Engineer: The target is a C2 domain-containing protein from Adineta steineri: MPTGTLEVIIAEGRRLKDKDTVGQSDPYVEIYLHHKYKQRTTTIQNTNDPVWNERFTFNLHPKDDTIHFDVYDSDVGGKDAIGNGKVKLKHVFDDGKFDDWVKLPAHLGLSNHGDIHVIMTFTPS

The starting antibody Fv, numbered sequentially along each chain, is: VH: QVQLQESGPGLVKPSETLSLTCTVSGFSYSGRAAHWVRQAPGKGLEWLGVIFGTGSTDYNTPFTSRLTISVDTSKNQFSLKLSSVTAADTAVYYCARIIMFAFAHWGQGTLVTVSS VL: EIVLTQSPDFQSVTPKEKVTITCRASQSVGSLLHWYQQKPDQSPKLLIKHASTLESGIPSRFSGSGSGTDFTLTINSLEAEDAATYYCQQSFQSPYTFGQGTKLEIK

The two are predicted to dock like this:
Amino acid sequence: MPTGTLEVIIAEGRRLKDKDTVGQSDPYVEIYLHHKYKQRTTTIQNTNDPVWNERFTFNLHPKDDTIHFDVYDSDVGGKDAIGNGKVKLKHVFDDGKFDDWVKLPAHLGLSNHGDIHVIMTFTPS
Amino acid sequence: QVQLQESGPGLVKPSETLSLTCTVSGFSYSGRAAHWVRQAPGKGLEWLGVIFGTGSTDYNTPFTSRLTISVDTSKNQFSLKLSSVTAADTAVYYCARIIMFAFAHWGQGTLVTVSS
Amino acid sequence: EIVLTQSPDFQSVTPKEKVTITCRASQSVGSLLHWYQQKPDQSPKLLIKHASTLESGIPSRFSGSGSGTDFTLTINSLEAEDAATYYCQQSFQSPYTFGQGTKLEIK
């Protein structure tokens, strides 16, 4: 895998809701290549269709092959999972840029809905 | 087996718009980015631009004012429009896909001649 | 923009000879330099990716080397079907650019 800098923009989400939950979420996204070193968006209150447009930067290590997007509903005293998305970095390398909606399958196998618009740009070093 | 095939008119008059279609078959690529590359007769290869799955584009600098690349995802088709053409735009036009930074898949190419 | 300059522009070669084609980049492209073969009236065909990785289905007589600004494509024992034009191409930064080409002919 090539080395360099990965810029990640979490642009927006849509339909960010567990099917068993009534009402609107307070969503945020955790982003990581390795689970020990995570970055996150701000929380957007009272919406299942948040707009973030927040930018994050990661240094790619040669063994990194997948970037993860864990979406949560921010709760008093904790957080509830909405869904978990991932993108293989080869898709970013194919064009130097990734710009698509990332599906969010259910956390722990539960059926879930929604996706997030993610834009990623790779700059080789 | 991914296959790309360019189609469109082979002759275009100066000052008019060149319009081409690239049809993708055999394999649907997540992210569905497509590139256009051209080659003037007897000359080298020139990258024109790319479109991504959301419809966003990146164009080579000389073409930013004249080039439009678009996608119809329901038909697995990508389109190229180049406005205000001159004889300098006579070329074989290719659509292509990058896999891991390299152009791994190419269409067969279609010659477009710009002539009165 | 990154300019790729190939050498030679043209070479007439005898079968079974070793052929070397060079590509020089105007600034570093790391290992993101690729080689293509193009025969008359055909599309380019990927030979070598990432400077030195042989594409699946390409004969082992083809090899690539280099990094940064200086790259080499080598054909170790030329076959008649290797008569073609060869291009290098960088994908280190947009706009992606190609070398001017090296035409190989058989004596």

Analyst: Every structure and change in binding discussed here is predicted rather than measured.

Engineer: The first trial changes VH Phe52 to Met, VH Gly53 to Leu and VL Tyr96 to Trp. Phe52 rests against target Lys97 and Asp99, Gly53 grazes that aspartate, and Tyr96 grazes target Gly96. What happens?

Analyst: The variant is expected to be a weaker binder than the start. It has no reliable pose, so contacts cannot tell us why.

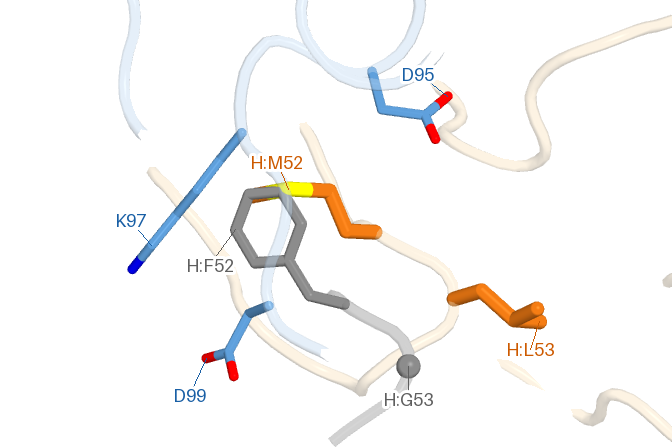
VH Phe52 to Met and Gly53 to Leu are shown near target Asp95, Lys97 and Asp99, with old side chains gray, new ones orange and target residues blue. Only one of the repeated predictions is pictured each time, with dashes for its possible hydrogen bonds; only those that persist from model to model count as bonds in the text.

Engineer: Back at the start, what about VH Phe52 to His, VH Phe101 to Tyr and VL Tyr96 to Ile? Phe101 lies against target Pro2, Phe93 and Phe122, with a backbone hydrogen bond to Phe93.

Analyst: A far weaker binder is expected. Its placement is uncertain, and the three edits cannot be separated.

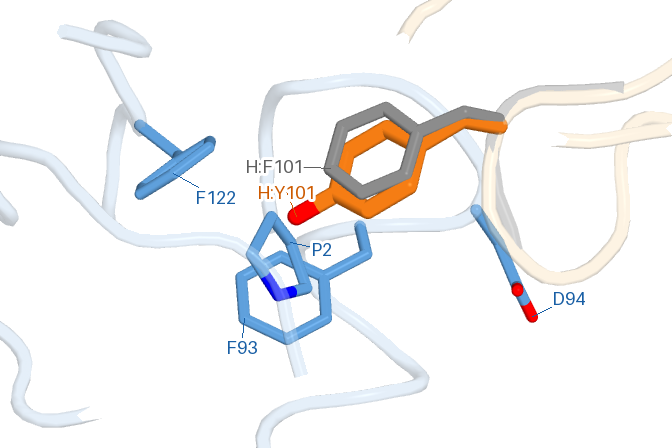
VH Phe101 to Tyr is overlaid on the earlier pose beside target Pro2, Phe93, Asp94 and Phe122.

Engineer: Suppose those same two rings change differently: VH Phe52 to Asp and Phe101 to Ile.

Analyst: That is expected to be a weaker binder, so the start stays. No dependable pose emerges, though a carboxylate at VH position 52 might repel target Asp99.

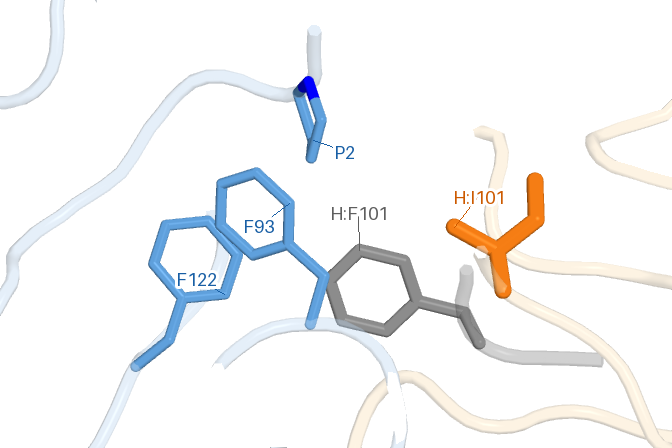
VH Phe101 to Ile is overlaid on the earlier pose beside target Pro2, Phe93 and Phe122.

Engineer: Next come VH Thr54 to Asp, Ile98 to His and Ile99 to His. Thr54 hydrogen-bonds to target Asp99 and also touches target Asp100 and His117. Ile98 leans on target Asp94, which Ile99 only brushes.

Analyst: Expect a weaker binder than the start. The new contacts are unresolved, but adding an acid beside two target aspartates could be costly.

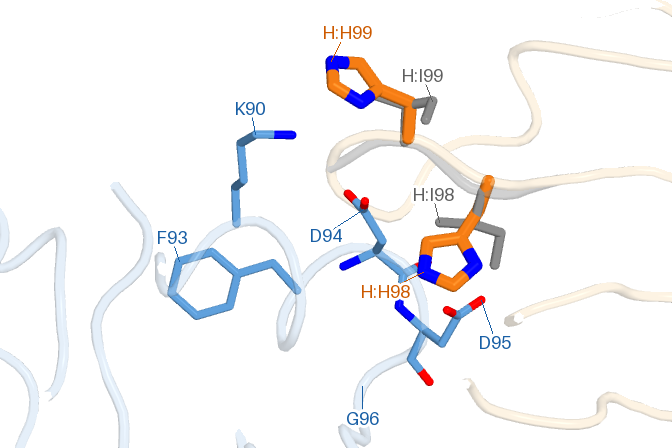
VH Ile98 to His and Ile99 to His are overlaid on the earlier pose near target Phe93, Asp94 and Asp95.

Engineer: How about VH Thr54 to Leu, beside target Asp99, with VH Phe101 to Tyr, against the target's phenylalanines?

Analyst: Predicted binding is about the same, and neither edit is kept. Leu54 touches target Asp99 and Asp100, and Tyr101 keeps its nonpolar neighbours, but both positions lose their hydrogen bonds, as does VH Ser56. A new bond from the VH Ala33 backbone to target Asp95 may partly compensate.

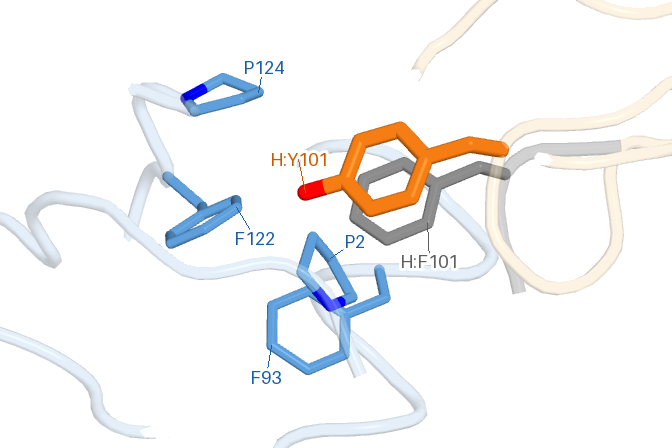
VH Phe101 to Tyr is shown with target Pro2, Phe93, Phe122 and Pro124.

Engineer: What of VH Gly53 to Tyr and Thr54 to Ser? The glycine hardly reaches target Asp99, while the threonine bonds to it.

Analyst: This is expected to be a far stronger binder and becomes the best design so far. Ser54 keeps the threonine's contacts and adds a hydrogen bond to the backbone of target Asp99, while Tyr53 only skims the surface. Elsewhere, the backbone bond of VH Phe101 moves from target Phe93 to Asp94. The smaller serine may fit the target strand better, although neither edit is tested alone.

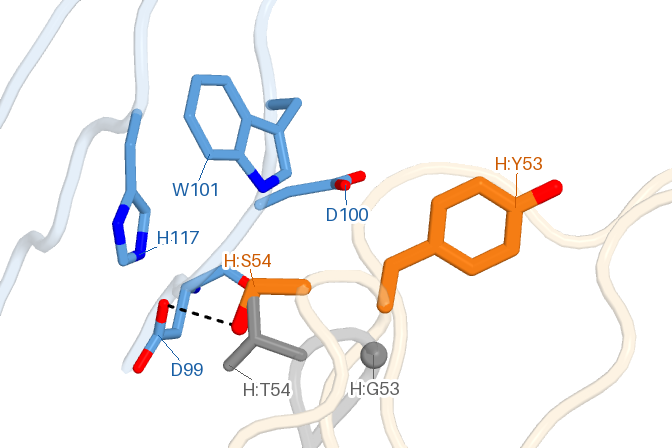
VH Thr54 to Ser and Gly53 to Tyr are shown with target Asp99, Asp100, Trp101 and His117.

Engineer: From there, take VH Ala33 to Ser and Ser54 to Thr. Ala33 just brushes target Asp95, and Ser54 holds target Asp99.

Analyst: The pair is expected to make a far weaker binder and is dropped. There is no trustworthy pose. The result fits a preference for serine at VH position 54, but Ser33 could also be responsible.

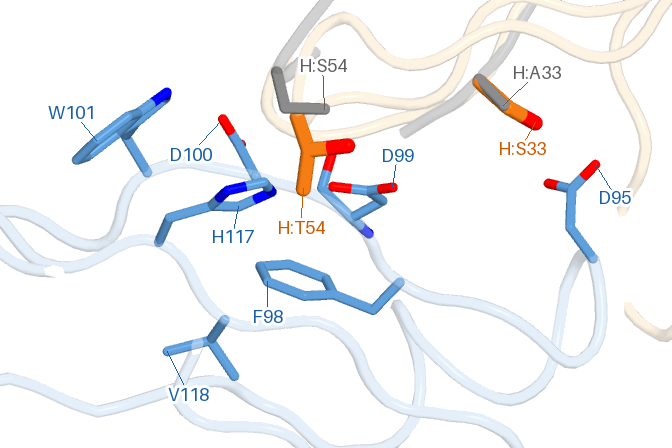
VH Ser54 to Thr and Ala33 to Ser are overlaid on the earlier pose near target Asp95, Asp99, Asp100 and His117.

Engineer: And VH Gly31 to Ile with Ile98 to Lys? Gly31 has no lasting contact, whereas Ile98 now sits against target Asp94 and Asp95.

Analyst: An about equally strong binder is expected, so neither carries forward. Ile31 also stays clear of the target. Lys98 touches Asp95 without forming a salt bridge, which may be why its positive charge brings no evident benefit.

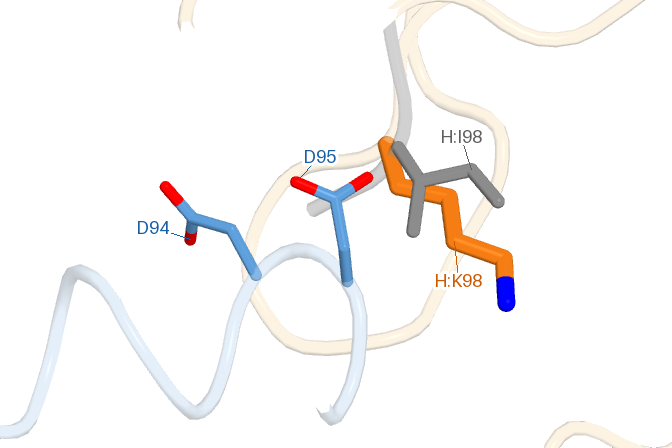
VH Ile98 to Lys is shown with target Asp94 and Asp95.

Engineer: What follows from VH Ser54 to Lys and Ile99 to Arg? The serine bonds to target Asp99, and the isoleucine rests on target Asp94.

Analyst: It is expected to be a weaker binder than the best design so far. The pose shifts, both new residues merely graze their aspartates, and VH Phe52 loses its contacts. Opposite charge apparently does not make up for the serine's hydrogen bonds.

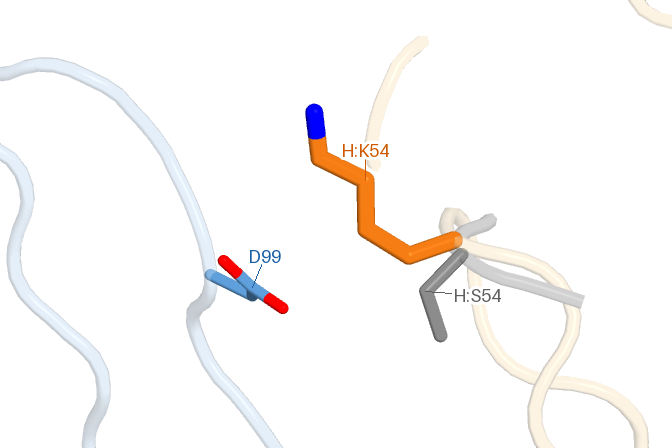
VH Ser54 to Lys is shown beside target Asp99, with the old binder overlaid on the new pose.

Engineer: How does VH Ile98 to Met fare alone, replacing the side chain against target Asp94 and Asp95?

Analyst: A stronger binder is expected, and the edit is kept. Met98 touches only Asp95, while VH Met100 gains a backbone-to-backbone hydrogen bond with target Asp94. An unbranched, flexible side chain may let CDR-H3 settle better. Lysine is unbranched too, so being uncharged may also matter.

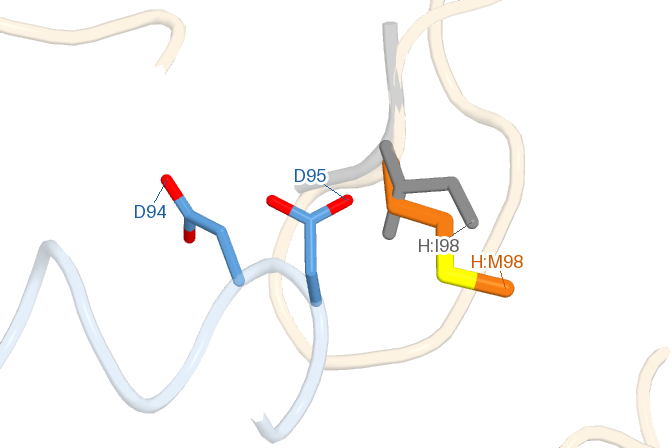
VH Ile98 to Met is shown with target Asp94 and Asp95.

Engineer: Now consider VH Tyr29 to Thr, Tyr53 to Gly and Ser56 to Asn. Tyr29 brushes target His91, Tyr53 skims target Asp99 and Asp100, and Ser56 hydrogen-bonds to Asp99.

Analyst: Together they are expected to give a stronger binder, now the best design so far. Gly53 forms a backbone-to-backbone bond with target Asp99, and Asn56 both bonds to and nestles against it. Thr29 makes no stable contact. A closer fit of CDR-H2 around Asp99 is the likely reason, though the credit cannot be divided.

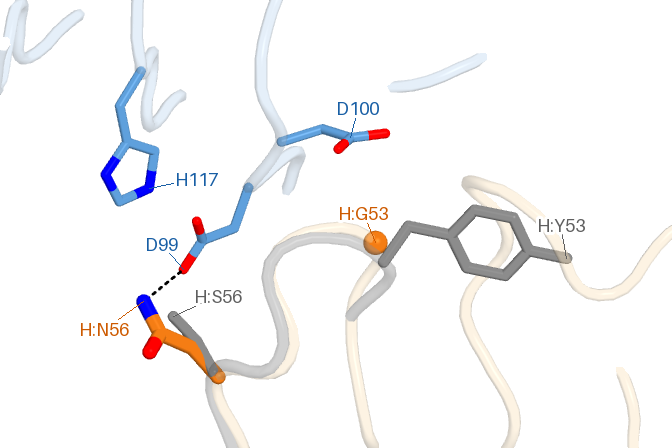
VH Ser56 to Asn and Tyr53 to Gly are shown with target Asp99, Asp100 and His117.

Engineer: What about VH Ser54 to Thr, Ile99 to Leu and Phe101 to Ile? Ser54 bonds to target Asp99, and Ile99 touches target Asp94. Phe101 meets target Phe93, Gly96 and Phe122, with backbone bonds to Phe93 and Asp94.

Analyst: This variant is expected to be a far weaker binder and is set aside. Thr54 touches only target Asp100, and VH positions 52 to 54 all lose their hold on Asp99. Leu99 still meets Asp94, while Ile101 gives up Phe93 and reaches target Pro124. Disruption around Asp99 seems the likeliest cause.

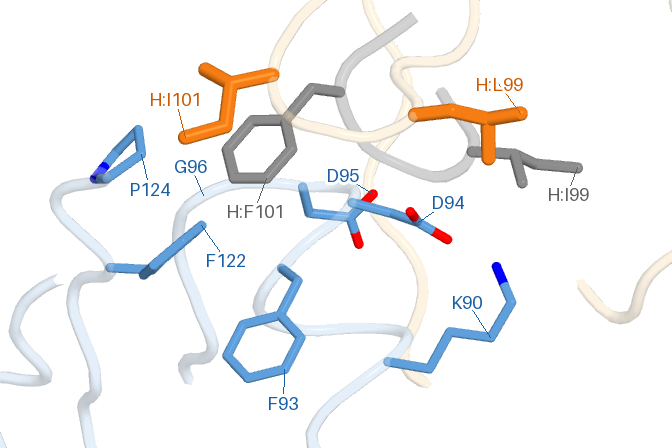
VH Phe101 to Ile and Ile99 to Leu are shown with target Phe93, Asp94, Gly96, Phe122 and Pro124.

Engineer: Then take VH Thr29 to Tyr and Phe101 to Met. Thr29 is off the target, and Phe101 has those same contacts.

Analyst: Expect a stronger binder, with both edits carried forward. Tyr29 has no lasting contact, and Met101 keeps only target Gly96 and the backbone bond to Asp94, so their own contacts do not explain it. However, VH Arg32 gains salt bridges to target Asp94 and Asp95, and the VH Ala33 backbone replaces VH His35 in bonding to Asp95. Either edit might help by repositioning CDR-H1.

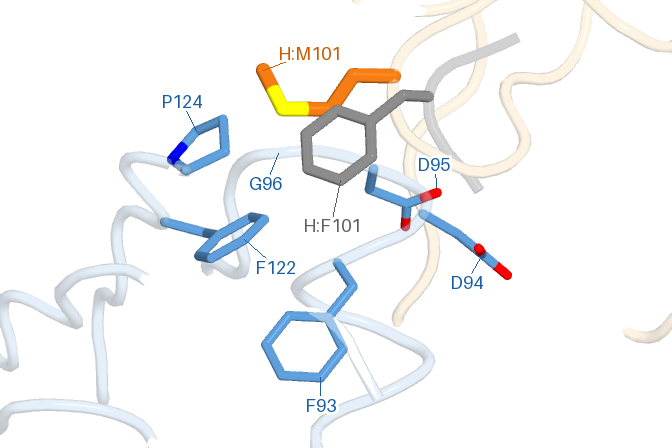
VH Phe101 to Met is shown with target Phe93, Asp94, Gly96 and Phe122.

Engineer: How about VH Arg32 to Glu, Phe52 to Trp and Ile99 to His? Arg32 has those salt bridges and touches target His91. Phe52 lies on target Lys97 and Asp99, and Ile99 on target Asp94.

Analyst: That is expected to be a weaker binder and is not kept. Glu32 hydrogen-bonds to His91, but the salt bridges vanish. His99 still touches Asp94. Trp52 spreads across target Lys97 to Asp100, while VH Gly53 and Ser54 lose their bonds to the Asp99 backbone. The lost polar interactions probably outweigh the broader contact.

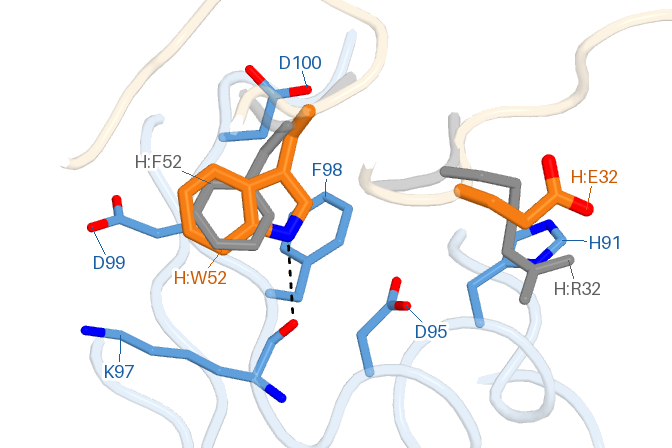
VH Phe52 to Trp and Arg32 to Glu are shown near target His91, Asp95, Lys97 and Asp99, with the old binder overlaid on the new pose.

Engineer: Which design ranks best overall?

Analyst: The one carrying VH Thr54 to Ser, Ser56 to Asn, Ile98 to Met and Phe101 to Met. It is expected to be a far stronger binder than the start, and its interface is modelled with confidence. Its sequence is: VH: QVQLQESGPGLVKPSETLSLTCTVSGFSYSGRAAHWVRQAPGKGLEWLGVIFGSGNTDYNTPFTSRLTISVDTSKNQFSLKLSSVTAADTAVYYCARMIMMAFAHWGQGTLVTVSS VL: EIVLTQSPDFQSVTPKEKVTITCRASQSVGSLLHWYQQKPDQSPKLLIKHASTLESGIPSRFSGSGSGTDFTLTINSLEAEDAATYYCQQSFQSPYTFGQGTKLEIK

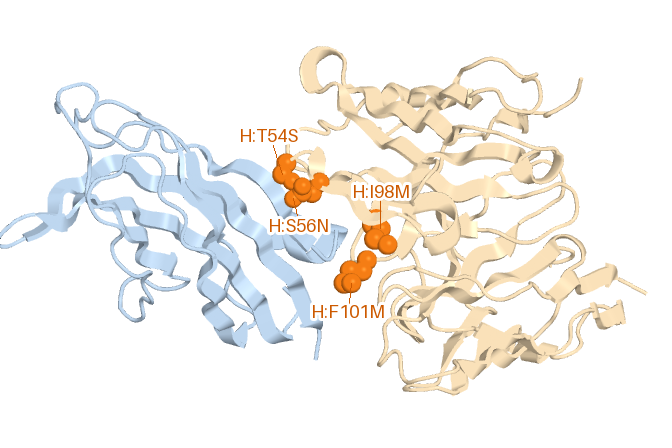
The whole final complex shows the target in pale blue and the binder in pale orange, with side chains that differ from the start as orange spheres.

Engineer: So what does this target want from a binder?

Analyst: The predictions favor a close polar fit at two acidic sites. Around target Asp99, they favor VH Gly53 and Ser54, small enough to bond to the strand's backbone, flanked by the ring of Phe52 and the amide of Asn56. At target Asp94 and Asp95, they favor a positive VH Arg32, backbone bonds from VH Ala33, Met100 and Met101, and a nonpolar VH Ile99. Flexible methionines suit VH positions 98 and 101, while VL Leu32 adds a nonpolar contact with target Pro124.

They lean against replacing VH Phe52, reversing the charge of VH Arg32, or putting a branched or charged residue at VH position 54. Only Met98 is tested alone, so the other preferences are inferred from contacts and combined edits.